Side-chain swaps in a minibinder against a bacterial diphosphokinase

The target is bacterial 2-amino-4-hydroxy-6-hydroxymethyldihydropteridine diphosphokinase.

Target sequence: MPLVYLSLGSNLGERCDYLRRAITMLDEHYAIVAISSVYETAAWGKTDQPDFLNLVLALETPVDPITLLDTIQAIETELGRVRRERWGERTIDIDILFFGDQVIDQARLSVPHPRLWERAFVLKPLYEIAPTLSFRGRSIQQALADLPGQDVRYYAETATDC

Starting binder sequence: MDVDELIRRGRNDQPIPFFKPKQSLKRFAKKTGLSEEEAKARLSAYLDEIEKGAEAFYAEKLAGGELSAEEVALLRAKAREDLAEKRKELQ

Structure prediction before any mutation:
């Protein structure tokens, strides 16, 4: 049974509430092992958007990656994933970062997530709960240490505290 | 010295590895279909990985002079307390 890492983000409405509700819905389906602190990041290129709140969680599941993706998309739909074309605001966005040691390159899903290695708002919370994690010789710790500075700040201990 | 402030500072600059378990042993075993013995082994292994990461972090920061011996002692004490509590929950 593989260990799976998900990134959760919200920058629209009651951001902590959306994160908490998404975690609750994931917990109904899967065995969550760990949930990171909540981090806040400025919205890139859009100065009048609310800042993003982000966290990473780890879960274990017997289902395959596409079944997981289908469940994730159902959760996003249920929480009213609203894309405002002009600003890119999101009630909730859930990404699969790693699915055990699997490499997946399909139209609907790329795993490991292709952009995780350049995103401090993923790497910081991921390092917090998986400090020894590596993938094919590439460690999360080293990737975070090598990353150019990005404004990612600790926001809250849990989604229920914000 | 306020250990909570020290942790908060570290999280902004370089995250401090920190154990954040979600599940009780029984709920985890039920959801995974593992026996409680197998589930305990899995969750214990996760706690061991967090402990390794935390110790590596403290050793690096002490050697580099980024944290004092006193600051590392505070962080270690907090980590030991949190891990002991979580290991007790797996019994």
């Amino acid at each position: 049974m593989p260990l799976v890492y998900l990134s959760l983000g919200s920058n629209l409405g009651e951001r902590c509430d959306y994160l908490r509700r998404a975690i609750t819905m994931l917990d109904e389906h899967y065995a969550i092992v760990a949930i990171s602190s909540v981090y806040e990041t400025a919205a890139w290129g859009k100065t009048d958007q609310p800042d993003f709140l982000n966290l990473v969680l780890a879960l274990e599941t017997p289902v395959d990656p596409i079944t997981l993706l289908d469940t994730i998309q159902a959760i996003e739909t249920e929480l009213g994933r609203v894309r405002r074309e002009r600003w890119g605001e999101r009630t909730i966005d859930i990404d699969i970062l790693f699915f055990g040691d699997q490499v997946i390159d399909q139209a609907r899903l790329s795993v490991p997530h292709p952009r995780l290695w350049e995103r401090a708002f993923v790497l910081k919370p991921l390092y917090e709960i998986a400090p020894t994690l590596s993938f094919r010789g590439r460690s999360i710790q080293q990737a975070l240490a090598d990353l150019p500075g990005q404004d990612v700040r600790y926001y809250a201990e849990t989604a229920t505290d914000c | 010295m306020d250990v909570d402030e020290l942790i908060r500072r570290g999280r902004n600059d370089q995250p401090i590895p920190f154990f954040k378990p979600k599940q009780s042993l029984k709920r985890f075993a039920k959801k995974t279909g593992l026996s409680e013995e197998e589930a305990k082994a899995r969750l214990s292994a996760y706690l061991d990985e967090i402990e390794k990461g935390a110790e590596a972090f403290y050793a690096e920061k002490l050697a580099g002079g980024e944290l004092s011996a006193e600051e590392v002692a505070l962080l270690r004490a907090k980590a030991r307390e949190d891990l002991a509590e979580k290991r007790k929950e797996l019994q």

Every structure and every effect on binding described here is predicted by computation rather than measured.

Trial 1 applies R11E/I16L/F28N to the starting design, and predicted binding is about unchanged. Binder loop residue 11 gives up salt bridges to target E128 and E157 but still rests against target Y154, while position 16 stays marginal. In helix 2, N28 keeps target A31 but loses V33 and E60. The contacts do not explain why these losses cost so little. The starting design remains the current lead.

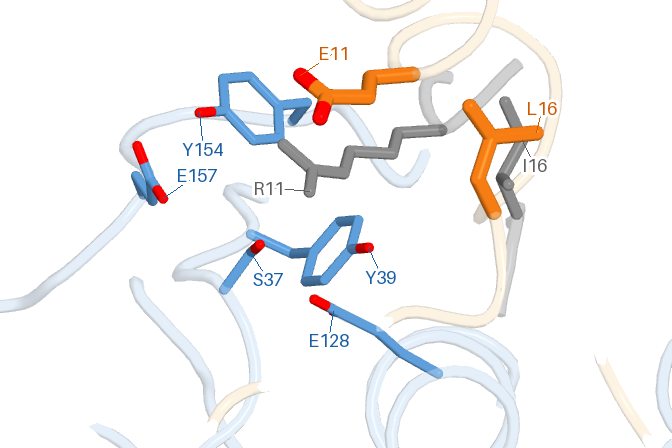
R11E and I16L near target E128, Y154 and E157, with old side chains in gray, new ones in orange and target residues in blue. Only one of the repeated predictions is pictured each time, with dashes for its possible hydrogen bonds; a bond that most other predictions lack is treated as absent in the text.

Trial 2, P17Y/K20N, is predicted to impair binding. In the binder loop, P17 lies against target Y127 and P131, whereas Y17 finds no stable partner. Neutral N20 loses lysine's salt bridge to target E157, and its backbone pairs with target V33 instead of I35, suggesting that the loop slips out of register.

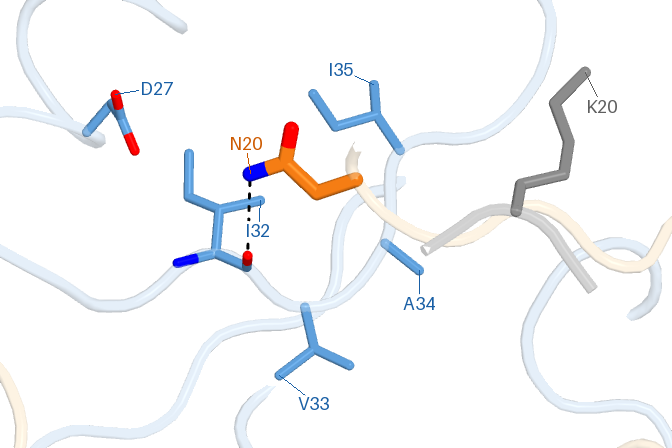
K20N near target I32, V33 and I35, with the old binder overlaid on the new pose.

In trial 3, P17Y/R27E, the modelled interaction gets stronger. Y17 only grazes target E128, but neighboring binder F18 trades a backbone hydrogen bond for packing against target Y127 and E128. In helix 2, E27 forfeits arginine's salt bridge to target D27. Better seating of F18 may account for the gain, although neither swap is tested alone. Both are carried forward in the new current lead.

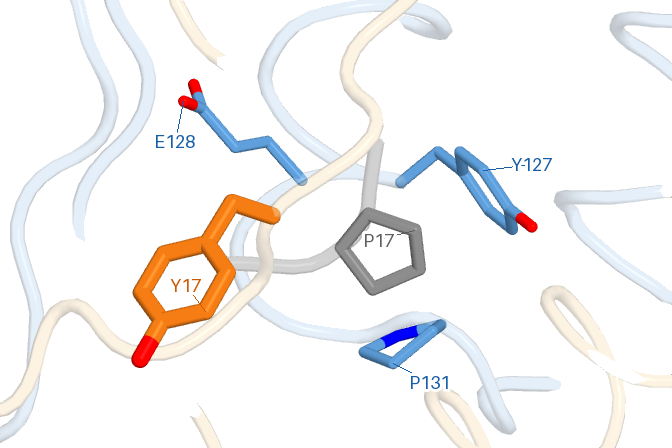
P17Y beside target Y127, E128 and P131.

Trial 4, N12I/F18K/K52N, is strongly disfavored by the calculation. The F18 ring covers target Y127, E128 and P131, whereas K18 leaves that patch to pair with target E157. Loop residue 12 loses a faint contact with target V152, and helix 3 residue 52 releases target T132. The new salt bridge may be poor compensation for the aromatic packing.

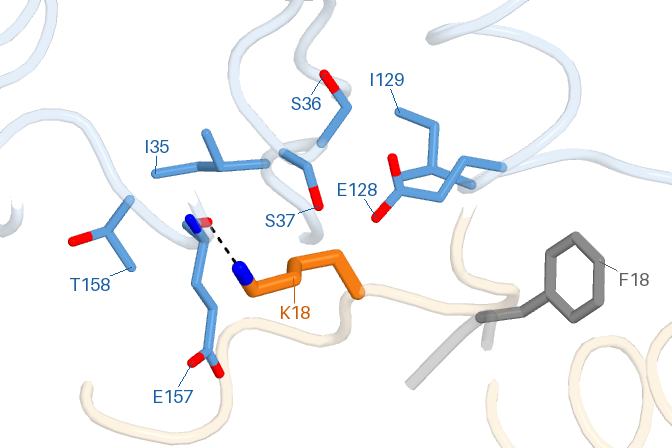
F18K near target S36, E128 and E157, with the old binder superposed on the new pose.

For trial 5, Y17P/I50M, the predicted effect is negative. In helix 3, the longer M50 reaches target I129 as well as P131. Proline at 17 skims target E128 just as tyrosine does, but binder F18 comes away from target Y127 and E128. Residue 17 may therefore matter through how it positions its neighbor.

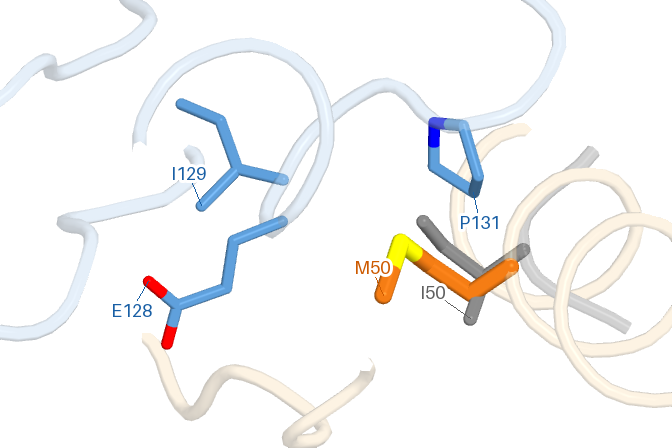
I50M beside target E128, I129 and P131.

Trial 6, Y17K/E49D/F57Y, makes the design less likely to bind, by the model. K17 gains contact with target I35, S36 and I129 and a salt bridge to E157. In helix 3, D49 preserves the hydrogen bond to target T132, and Y57 the packing on target Y127. Binder F18 again loses target Y127 and E128, which may outweigh what lysine adds.

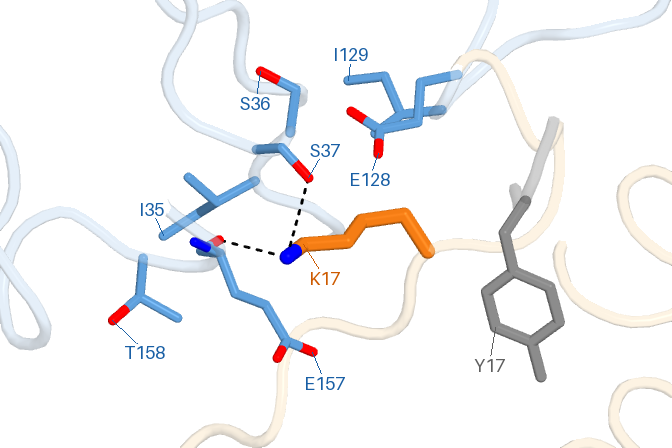
Y17K near target I35, S36, E128 and E157, with the old binder laid over the new pose.

With P15A/I50M in trial 7, the modelled interaction gets weaker. Binder P15 sits against target K124 and E128, and the smaller alanine holds neither. The backbone hydrogen bond from binder D13 to target K124 also disappears, while M50 again adds target I129. Proline's rigid ring plausibly supplies both contact surface and loop shape.

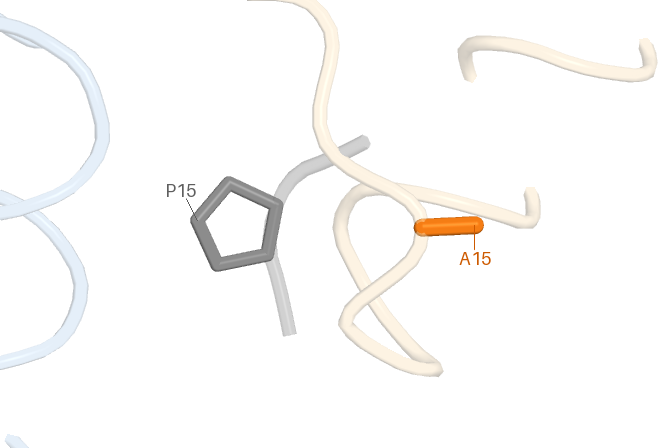
P15A, with the old binder overlaid on the new pose and no target residue near enough to draw.

Trial 8, Y17M/R42Q, has a negative predicted effect. From helix 3, R42 forms a salt bridge with target E60 and a hydrogen bond to the target M1 backbone. The shorter, neutral glutamine only brushes them. M17 has no lasting contact, and binder P15 lifts off target K124 and E128, so either site could be responsible.

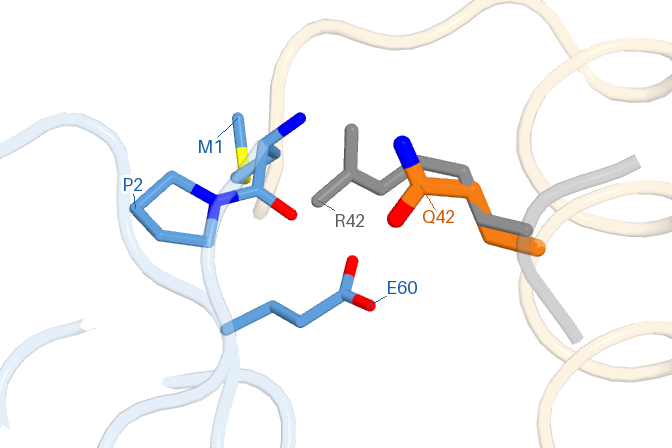
R42Q beside target M1, P2 and E60.

Trial 9, T32I/G53N, is predicted to impair binding greatly. The isoleucine in helix 2 keeps target M1 and adds E60, while N53 in helix 3 presses on target P131, which glycine scarcely meets. The binder shifts, and its D13 and P15 lose target K124. There may be too little room for the added bulk.

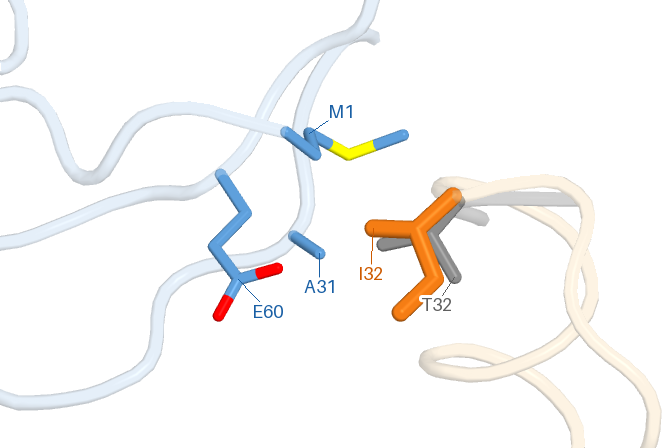
T32I near target M1, A31 and E60.

In trial 10, L34F/E49P, the predicted effect is strongly negative. Binder loop residue 34 contacts target M1 with either side chain. P49 loses glutamate's hydrogen bond to target T132 and, lacking a backbone amide hydrogen, probably distorts helix 3. Binder F28 and K31 also lose target V33 and Y30, respectively.

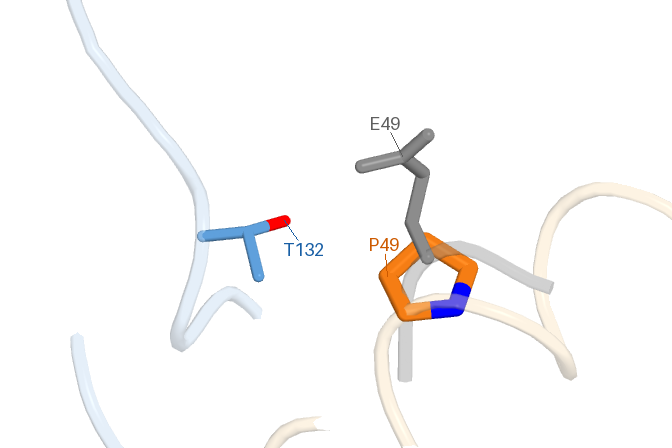
E49P beside target T132.

Trial 11, K22M/Q23I/E49S, is favored by the calculation. In the binder loop, Q23 hydrogen-bonds to target D27 and the I32 backbone. I23 instead lies along target strand residues A31, I32 and V33, taking over the backbone pairing with V33 from binder residue 22, whose methionine now packs there. Nonpolar side chains seem to suit this nonpolar strand, though no swap is isolated. S49 drops the hydrogen bond to target T132, so that bond appears dispensable. This design becomes the current lead.

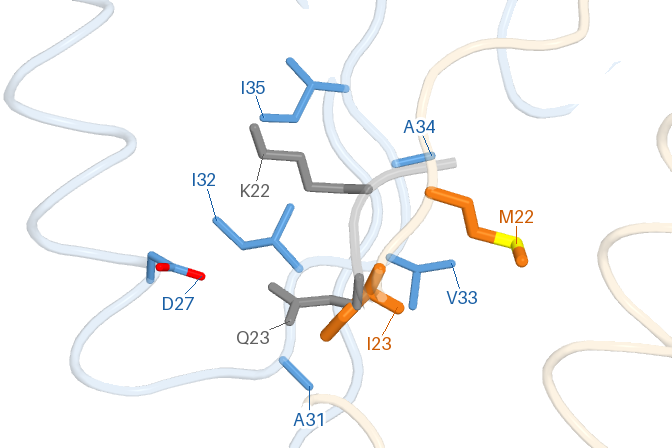
Q23I and K22M along target A31, I32 and V33.

Trial 12, D13S/K31V/A41K, weakens the modelled interaction. S13 preserves the loop's backbone hydrogen bond to target K124, and helix 3 position 41 has no steady contact either way. In helix 2, V31 touches target Y30 and A31 but loses lysine's salt bridge and hydrogen bond to target D27, a likely source of the penalty.

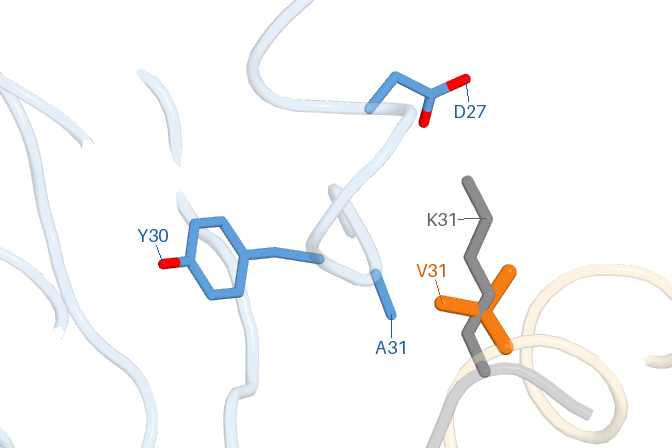
K31V beside target D27, Y30 and A31.

After K20Y/I23W/Y46M in trial 13, the design is far less likely to bind, by the model. Binder K20 bridges target E128 and E157 and hydrogen-bonds to S37, none of which tyrosine does. Bulky W23 touches target V33 without backbone pairing, and M46 in helix 3 loses tyrosine's hydrogen bond to the target I129 backbone. The binder shifts, probably because several anchors go together.

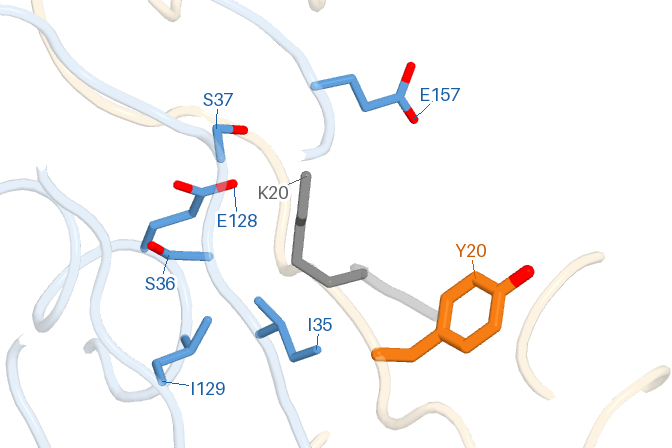
K20Y near target S37, E128 and E157.

Trial 14, K20S/Y46I/K52L, makes the modelled interaction much weaker. Short, neutral S20 cannot replace the salt bridges to target E128 and E157. I46 retains target V33 but loses A34 and the bond to I129, while L52 largely withdraws from target T132. The binder moves again, consistent with K20, Y46 or both setting its position.

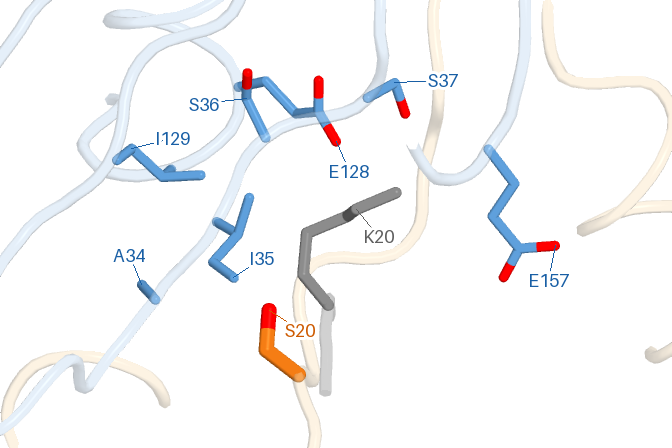
K20S near target A34, I35, E128 and E157.

Trial 15, R8L/Q14D/F18L, is disfavored by the calculation. Binder R8 in helix 1 and Q14 in the loop make only glancing contacts, which dwindle further. L18 keeps target E128 and P131 but misses Y127, and binder K20 loses its salt bridge to target E128. Leucine may be too small to stand in for the ring.

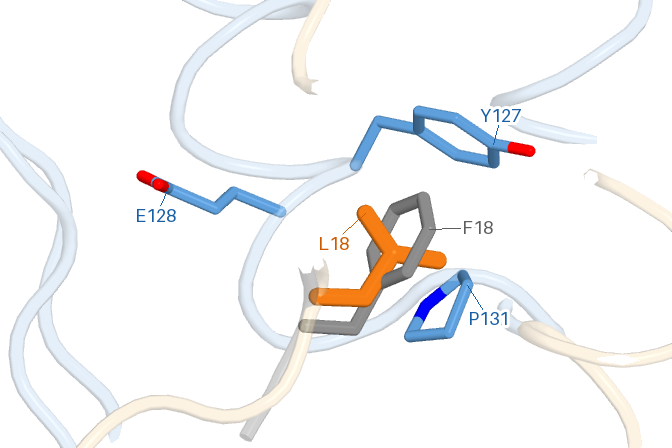
F18L beside target Y127, E128 and P131.

Trial 16 repeats Y17P/I50M on the current lead, and the predicted effect is again negative. This time P17 settles against target Y127 and P131, M50 adds target I129, and binder R11 engages target Y154 and E157. However, binder F18 loses target Y127, E128 and P131, suggesting that proline displaces a more useful partner for that patch.

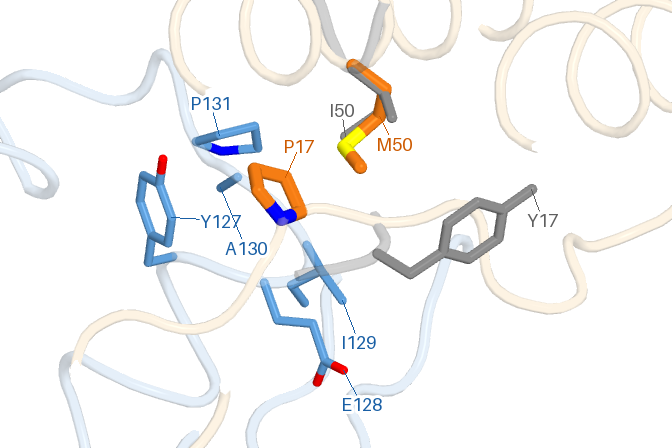
I50M and Y17P near target Y127, I129 and P131.

Trial 17, I23Y/R42E, is predicted to impair binding severely. Y23 contacts target D27 and I32 but gives up A31 and the backbone pairing with V33. E42 still hydrogen-bonds to the target M1 backbone, yet replaces the salt bridge to target E60 with a like-charge encounter. Lost strand pairing and repulsion could both contribute.

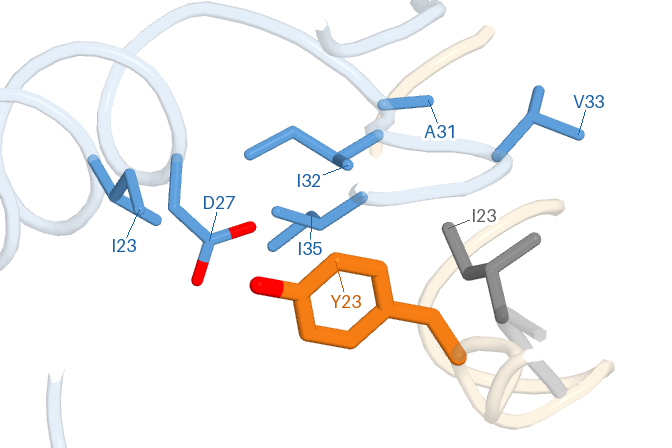
I23Y near target D27, A31, I32 and V33.

The best design overall comes from trial 11. It carries P17Y/K22M/Q23I/R27E/E49S, is strongly favored over the start by the calculation, and has a confidently predicted interface.

Final binder sequence: MDVDELIRRGRNDQPIYFFKPMISLKEFAKKTGLSEEEAKARLSAYLDSIEKGAEAFYAEKLAGGELSAEEVALLRAKAREDLAEKRKELQ

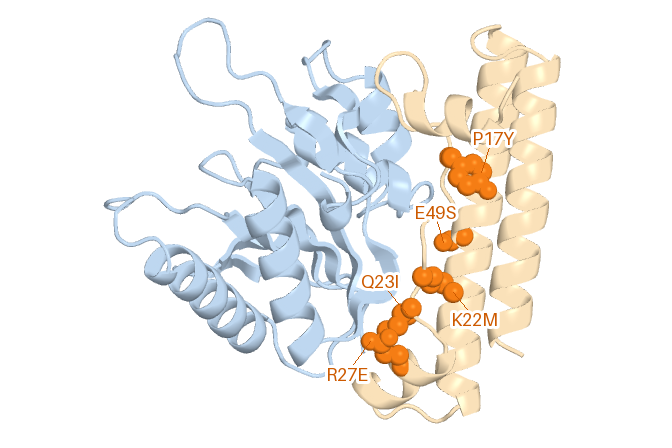
The final complex, with the target in pale blue, the binder in pale orange and side chains that differ from the start as orange spheres.

Because swaps always come in groups, preferences at single positions are inferences. The predictions favor a binder loop with aromatic F18 on target Y127, E128 and P131, supported by P15 and Y17, and a long, positive K20 between target E128 and E157. Along the target strand from A31 to A34, they favor nonpolar binder M22 and I23 with backbone pairing to target V33, and binder Y46, which also hydrogen-bonds to target I129. Positive side chains at binder 31 and 42 suit target D27 and E60, although salt bridges from binder 11 and 27 appear expendable.

The predictions disfavor designs that unseat binder F18, remove the positive charge at 20, 31 or 42, put a large aromatic at 23, or introduce proline at 49, methionine at 50 or asparagine at 53 in helix 3. They favor keeping the anchoring residues in place over adding contacts at their expense.